Side-chain substitutions in a nanobody against a YdhG-like protein

The starting design is a nanobody (VHH) that sits against a largely helical surface of its target, a YdhG-like domain-containing protein from Actinomycetes. All structures and binding outcomes here are computed predictions, not experimental measurements.

Target sequence: MAAKTQPTDVDPAAYCAGLPTARRREEGARLLALFGEATGAEAVIWGPSIVGYGEDPSPTPGGDTWPRVGFSPRKASISLYGLQGVPGAEEVLARLGKHRLGAGCVYVNGLADVDEEVLAALVALAWRHGEG

Starting nanobody: QVQLQESGGGLVQAGGSLRLSCAASGTTVSTNTNGWYRQAPGKEREFVATIFRYGYTDYADSVKGRFTISRDNAKNTVYLQMNSLKPEDTAVYYCAVVERPSPGSYRVERYWGQGTQVTVSS

A model of the two together, with the target as the first chain:
């Protein structure tokens, strides 16, 4: 039976430091700092590869939870979670830099393609929307 | 040790203005995310405004166009200019600082001031 994506006790700093390339290790380190500052929350590793912040009801069936915002550095791209569908996000996304939109996430090839100030603002906007 | 000291609160008539100050020591406002929050009696603390270390600002919808967050890096001080005040702006206003973690760290330190009372009479 396949495990659902759930919070783990994996050390987020160790996870990012163990990424397979120097580029991704550097990008992971920068994203940990950026997301931490933008949210004011501590990272939790979800499943095998998601660096997540917060915990909201999952959009998938079953009543599970999902991180409010997060990132997942992958070989071809970095996935950014929780940054669509929030009021005001479309305007901020337009200033982010080179990206692609998927179902529920934003893909960037690397941090060299994005304006980190805009990314931090987008993360903070999405974070604040979920606080109530 | 990080200390945040708010000042500038007081009693003001509706339509008036106040400028809140938050003097910081033990940390540098220019390298952190700085914010203002407020808490009215019987309510939860709520977001008012944020200024990021990169210069972007964000505001609660209820204060957009009336409040402006800024900072003076030389004085290590964050400000909240509050114009067109309404009775519903009555609250204790808190300064907050989130220190950006070092690269590779995810430990977040958030600091609060003791608050300053703002009272807006009709």
């Amino acid at each position: 039976m396949a495990a659902k994506t759930q919070p783990t006790d994996v050390d987020p700093a160790a996870y990012c430091a163990g990424l397979p390339t120097a580029r991704r290790r550097e990008e992971g380190a920068r994203l940990l700092a950026l997301f931490g500052e933008a949210t004011g929350a501590e990272a939790v590793i979800w499943g095998p590869s998601i660096v997540g912040y917060g915990e909201d009801p999952s959009p998938t069936p079953g009543g599970d939870t999902w991180p409010r915002v997060g990132f997942s550095p992958r070989k071809a791209s970095i996935s950014l979670y929780g940054l669509q569908g929030v009021p005001g996000a479309e305007e901020v996304l337009a200033r982010l830099g080179k990206h692609r939109l998927g179902a529920g996430c934003v893909y960037v090839n690397g941090l060299a393609d994005v304006d980190e100030e805009v990314l931090a603002a987008l993360v903070a906007l999405a974070w604040r929307h979920g606080e109530g | 040790q990080v200390q945040l000291q708010e000042s500038g609160g007081g009693l003001v008539q509706a339509g008036g203005s106040l400028r809140l100050s938050c003097a910081a020591s033990g940390t540098t406002v220019s390298t952190n995310t700085n914010g203002w929050y407020r808490q009215a009696p019987g309510k939860e603390r709520e977001f008012v405004a944020t200024i990021f270390r990169y210069g972007y600002t964000d505001y609660a919808d209820s204060v957009k166009g009336r409040f402006t967050i800024s900072r003076d890096n030389a004085k290590n001080t964050v400000y909240l200019q509050m114009n067109s005040l309404k009775p519903e702006d009555t609250a204790v206003y808190y300064c907050a600082v989130v220190e950006r973690p070092s690269p590779g760290s995810y430990r977040v330190e958030r600091y609060w001031g003791q608050g300053t009372q703002v009272t807006v009479s009709s």

Numbering is sequential along each chain, not by an antibody scheme. Residues belong to the nanobody unless assigned to the target.

CDR2 lies along the helix bearing target Glu117, Ala121 and Ala124, and framework Phe47 meets target Arg128 just beyond it. CDR3 runs from target Ala29 into the loop at target Gly40 to Ala43. Thr33 of CDR1, Arg53 and Arg100 converge on target Glu37. Each design modifies the baseline, the best sequence so far.

Design 1. With Arg53Ile, Tyr56Val and Pro103Ile, the nanobody is predicted to bind less favorably than the baseline. No reliable pose emerges. Isoleucine cannot reproduce Arg53's salt bridge to target Glu37, valine is much smaller than the ring resting on target Glu117 and Ala121, and Pro103 no longer constrains CDR3 at target Ala29. Any of these could be responsible.

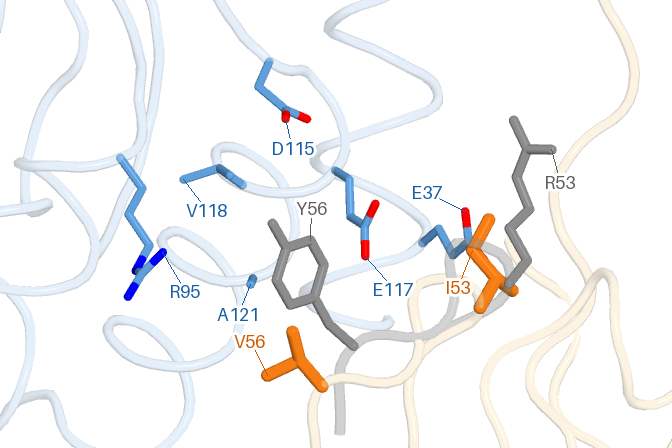
Tyr56Val and Arg53Ile near target Glu37, Glu117 and Ala121, with old side chains gray, new ones orange and target residues blue. Each close-up shows one of several predicted models, with close polar atoms joined by dashes; some don't hold up in repeat predictions, and the text doesn't count them.

Design 2. The Thr33Asn, Tyr54His and Asp58Gln variant is expected to show weaker binding than the baseline. Its placement is uncertain. Together, the substitutions alter a hydrogen-bond partner of target Glu37, shrink the CDR2 ring against target Glu117, and remove the charge paired with target Arg128.

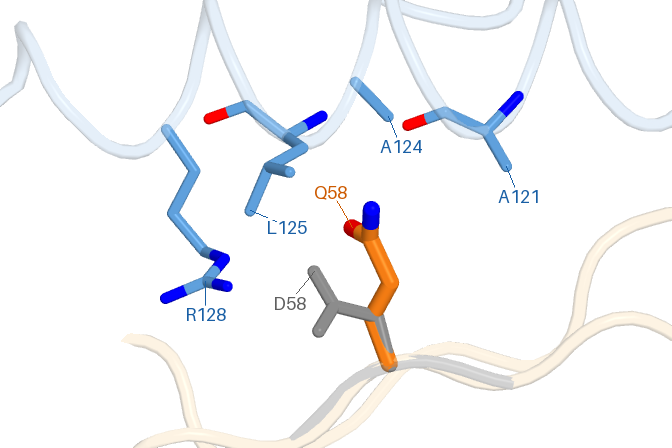
Asp58Gln, laid onto the baseline pose, near target Ala124, Leu125 and Arg128.

Design 3. Taken on its own, Phe52Leu appears to favor predicted binding greatly. Phenylalanine contacts target Ala121 and Ala124, whereas leucine contacts target Ala120 and Ala124. Tyr54 also reaches target Ala120, Val98 meets target Gly40, and the Val108 backbone hydrogen-bonds to target Glu42, although Pro103 and Tyr106 each lose a contact. The smaller, branched side chain may let the nanobody settle better against this alanine-rich helix. This becomes the baseline.

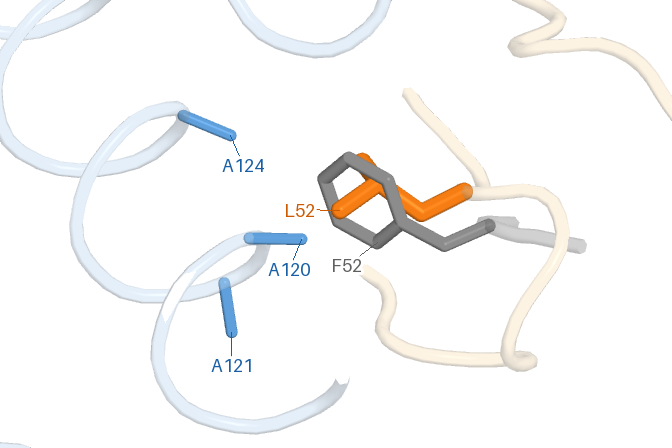
Phe52Leu beside target Ala120, Ala121 and Ala124.

Design 4. Due to Arg53Pro and Tyr56Leu, the modelled interaction is severely undermined. No dependable pose remains. Proline removes the salt bridge to target Glu37 and restricts the CDR2 backbone, while leucine replaces the flat ring on target Ala121. Their effects cannot be separated.

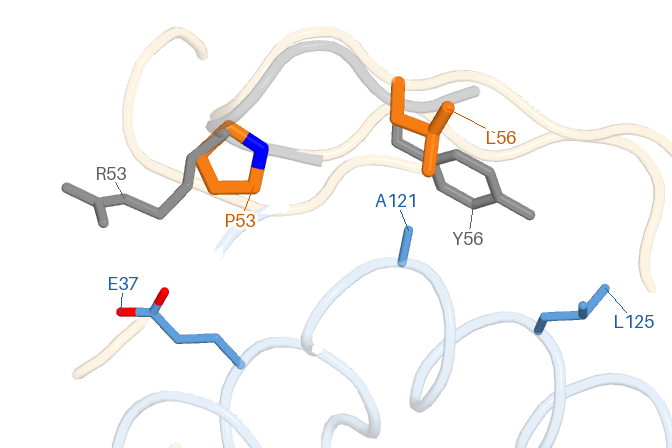
Tyr56Leu and Arg53Pro near target Glu37, Ala121 and Leu125.

Design 5. Predicted binding after Arg100Glu is sharply reduced. Arg100, in CDR3, lies against target Glu37. Reversing its charge puts two carboxylates close together, and their repulsion plausibly explains why the variant finds no settled position.

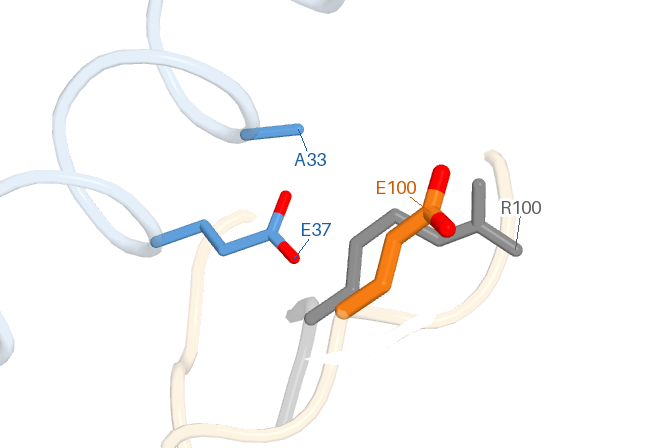
Arg100Glu near target Ala33 and Glu37.

Design 6. In simulations of the complex, the Tyr56Asp variant is predicted to bind far less favorably than the baseline. It lacks a convincing pose. Tyrosine covers the methyl group of target Ala121, whereas aspartate offers little nonpolar surface and is costly to withdraw from water.

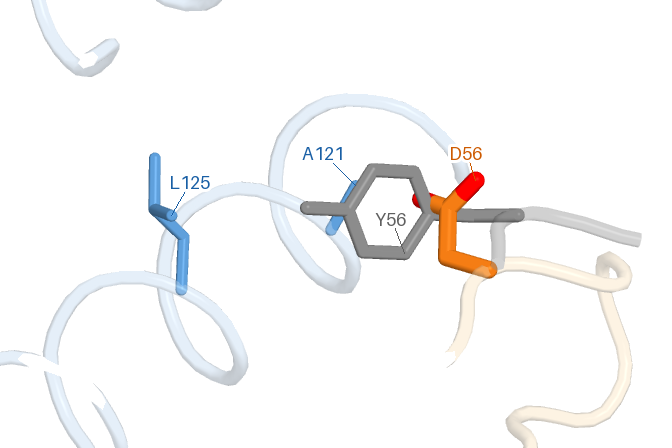
Tyr56Asp near target Ala121 and Leu125.

Design 7. The Tyr54Phe, Tyr106Trp and Glu109Lys variant is predicted to show stronger binding than the baseline. Phe54 still contacts target Glu117 and Ala120, so the hydroxyl seems dispensable. Trp106, in CDR3, retains the hydrogen bond to target Asp11 and the packing on target Pro12, Ala13 and Ala43, and its larger ring adds target Glu42. Position 109 makes no lasting contact in either form, and Thr33 loses a backbone hydrogen bond to target Glu37. The broader ring may help, but its contribution is not isolated. All three are carried forward.

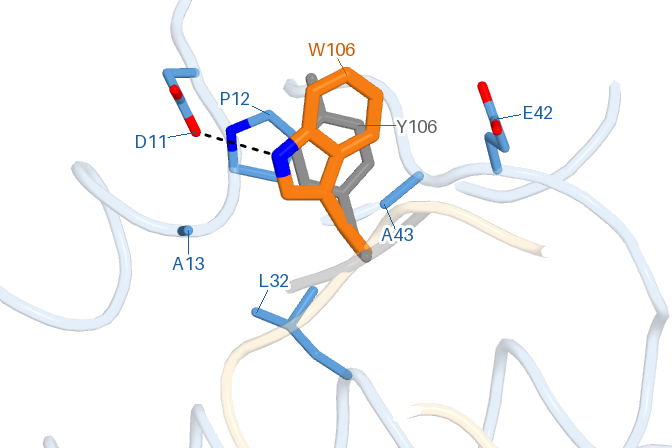
Tyr106Trp among target Asp11, Pro12, Ala13, Glu42 and Ala43.

Design 8. Taken together, Tyr56Glu and Val108Met appear to disfavor modelled binding strongly. The variant cannot be placed reliably. Glutamate again brings a charge to target Ala121. In CDR3, Val108 fits against target Gly36, Gly40, Ala41 and Glu42, where the longer methionine may lack room.

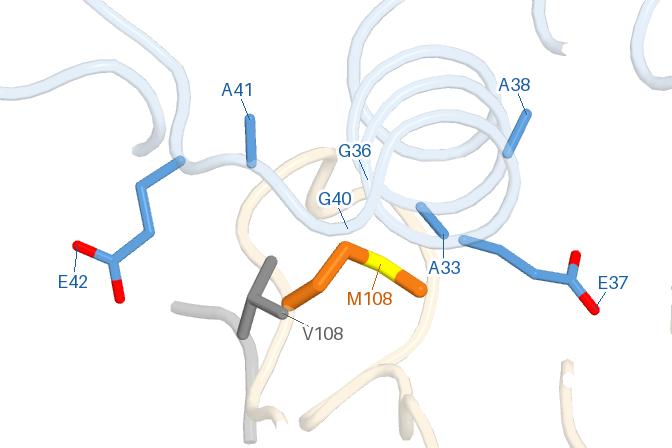
Val108Met, laid onto the baseline pose, near target Gly36, Gly40, Ala41 and Glu42.

Design 9. With Pro103Trp, the predicted interaction is greatly weakened. Tryptophan still touches target Ala29, but Gly104 loses its backbone-to-backbone hydrogen bond with that residue, and Val108 loses both packing and hydrogen bonding with target Glu42. Proline probably holds CDR3 in a shape that supports these contacts.

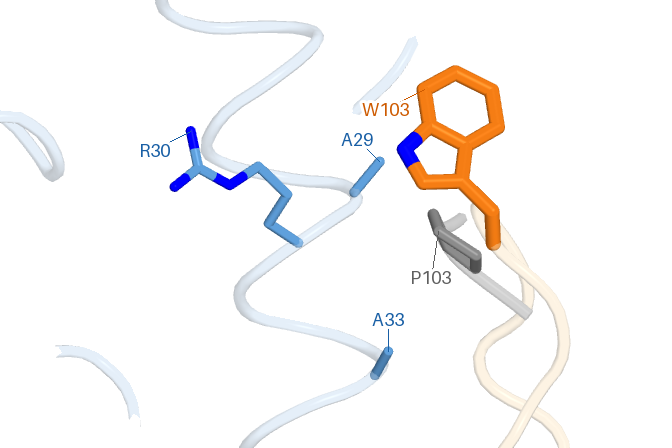
Pro103Trp near target Ala29, Arg30 and Ala33.

Design 10. Computed binding after Pro101Tyr, Ser105Gly and Val108Ile is much reduced. No clear pose is found. Pro101 rests on target Ala33 and Glu37, while Ser105 only grazes target Leu32 and Ala33. Replacing the proline and introducing glycine could loosen CDR3, and isoleucine could crowd the site around target Gly40.

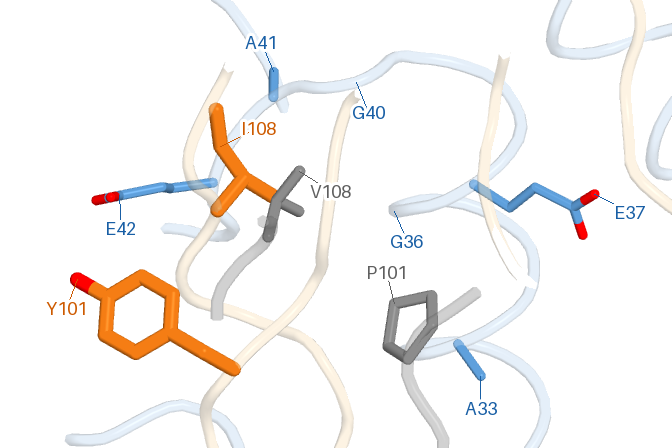
Val108Ile and Pro101Tyr near target Ala33, Gly36, Glu37 and Gly40.

Design 11. The Arg100Ile, Ser102Trp and Pro103Ala variant is predicted to bind much less favorably than the baseline. Ile100 still touches target Glu37 but offers no positive charge. Trp102 makes no lasting contact where serine brushed target Ala33, and Ala103 loses hold of target Ala29. Pro101 and Val108 each lose packing, and the Gly104 hydrogen bond disappears, as it does in the previous Pro103 variant.

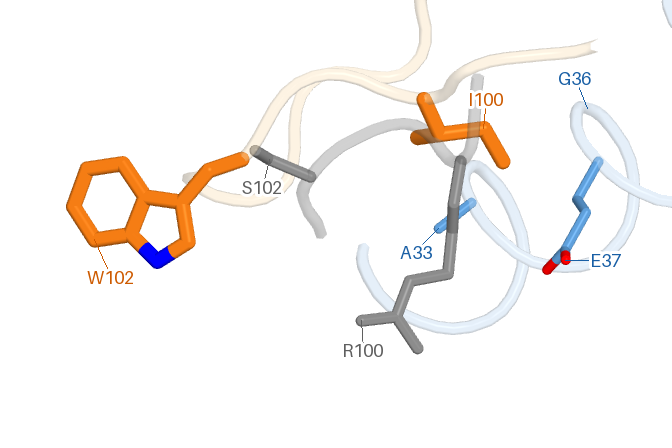
Arg100Ile and Ser102Trp near target Ala33, Gly36 and Glu37.

Design 12. The Arg110Lys variant is expected to bind more strongly than the baseline. This CDR3 position lies at the rim of the interface, where arginine skims target Thr39 and Gly40 and lysine skims only the glycine. These contacts do not explain the gain. The substitution joins the baseline.

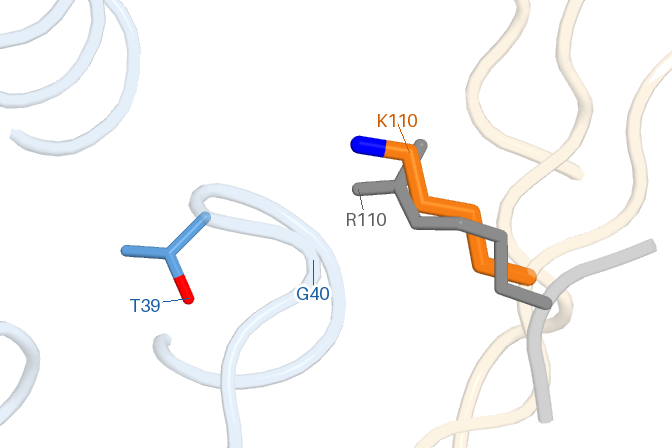
Arg110Lys beside target Thr39 and Gly40.

Design 13. In combination, Leu52Tyr and Arg100Thr appear to disfavor predicted binding heavily. Tyr52 keeps target Ala124 but loses target Ala120, which phenylalanine also fails to contact. Thr100 offers target Glu37 a hydrogen bond in place of arginine's salt bridge, and Thr33 shifts its hydrogen bond away from that glutamate's backbone. Both the restored ring and the missing charge may contribute.

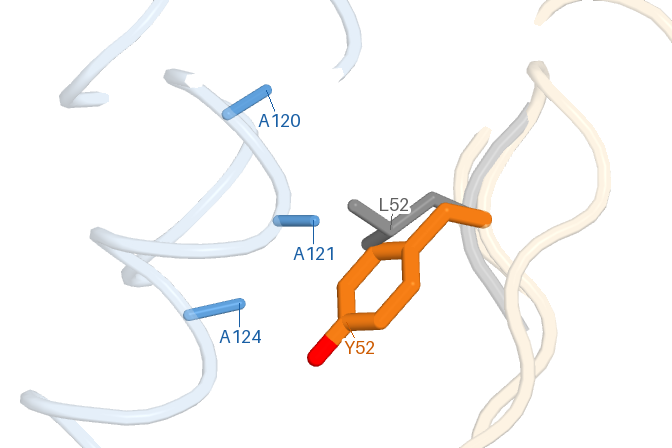
Leu52Tyr beside target Ala120, Ala121 and Ala124.

Design 14. Due to Val98Arg, the modelled interaction is badly undermined. Valine, in CDR3, rests on target Gly40. Arginine adds packing on target Thr39 and hydrogen bonds to the backbone of target Glu37 and Ala38. However, Val108 loses its contacts with target Ala41 and Glu42, including the hydrogen bond. The long side chain apparently gains its contacts by displacing a neighbor.

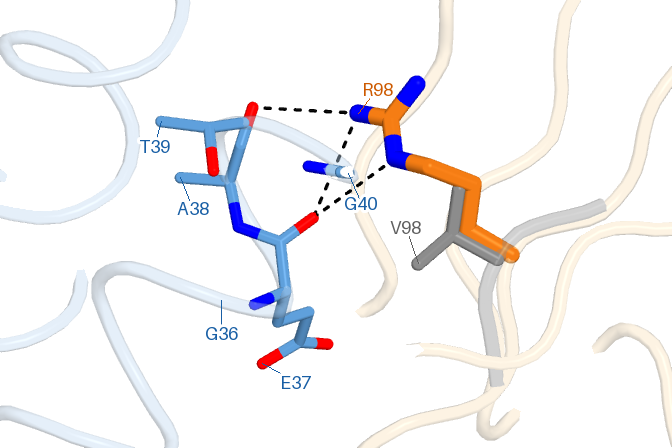
Val98Arg near target Glu37, Ala38, Thr39 and Gly40.

Design 15. Predicted binding after Tyr56Lys is greatly reduced. As with every replacement at this position, no trustworthy pose results. Since a positive charge serves no better than a negative one, the likely common cause is loss of the ring on target Ala121.

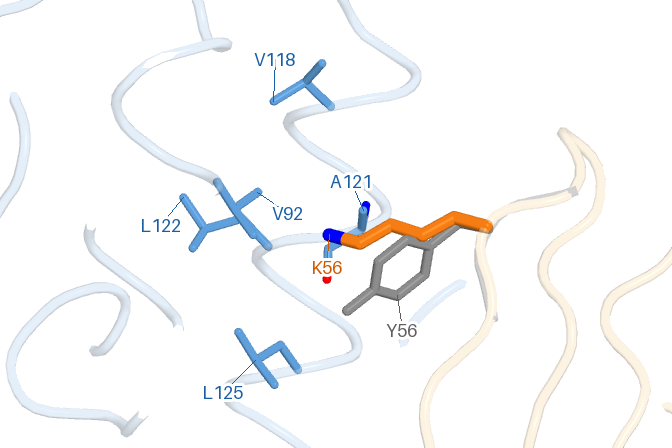
Tyr56Lys, laid onto the baseline pose, near target Val118, Ala121 and Leu125.

Design 16. In simulations, the Asn34Met and Asp58Val variant is predicted to bind more favorably than the baseline. Position 34, in CDR1, has no lasting target contact before or after. Val58 gives up aspartate's salt bridge to target Arg128 but still packs against it and adds target Ala124 and Leu125. Tyr59 loses a backbone hydrogen bond to the same arginine. Nonpolar packing may outweigh these polar losses, although Met34 could act indirectly. Both substitutions are kept.

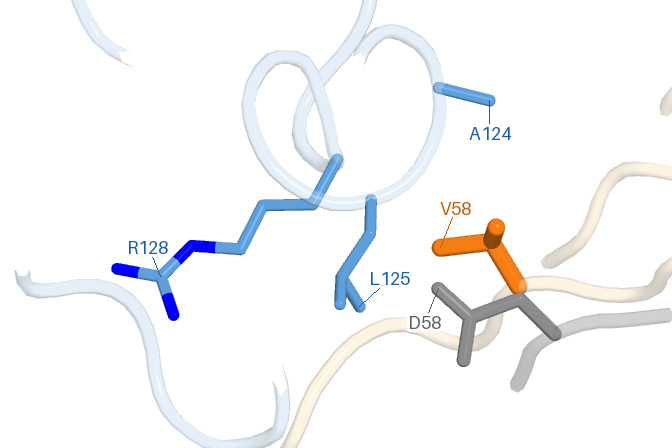
Asp58Val beside target Ala124, Leu125 and Arg128.

Design 16 is the best overall, with a confidently modelled interface and far better predicted binding than the start. It carries Asn34Met, Phe52Leu, Tyr54Phe, Asp58Val, Tyr106Trp, Glu109Lys and Arg110Lys.

Final nanobody: QVQLQESGGGLVQAGGSLRLSCAASGTTVSTNTMGWYRQAPGKEREFVATILRFGYTVYADSVKGRFTISRDNAKNTVYLQMNSLKPEDTAVYYCAVVERPSPGSWRVKKYWGQGTQVTVSS

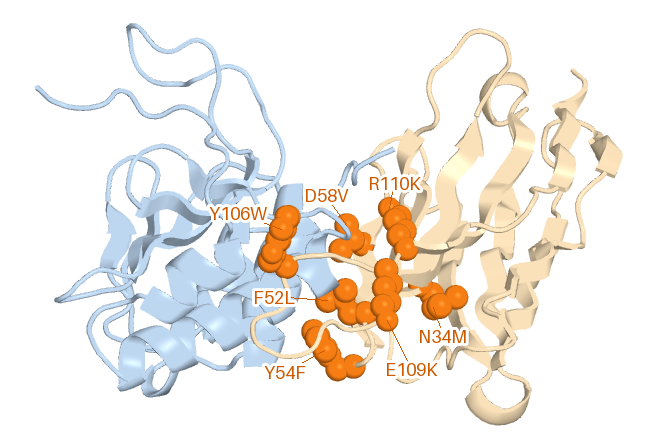
The final complex, with the target pale blue, the nanobody pale orange, and side chains that differ from the start as orange spheres.

Along the target helix from Glu117 to Leu125, the predictions favor nonpolar packing: leucine rather than an aromatic residue at nanobody position 52, with rings at 54 and 56. Valine at 58 also fits, though it is tested only alongside Met34. Charge at 56 is strongly disfavored.

At target Glu37, they favor keeping Thr33 and the positive charges of Arg53 and Arg100. Of these, only position 100 is tested alone, and an acidic residue there should be avoided.

In CDR3, they favor preserving loop shape: Pro101 and Pro103 against the helix bearing target Ala29 and Ala33, compact valines at 98 and 108 near target Gly40, and a broad, hydrogen-bonding ring at 106 by target Asp11. Bulk at 98 or 103 is predicted to cost more in neighboring contacts, especially backbone hydrogen bonds, than it gains.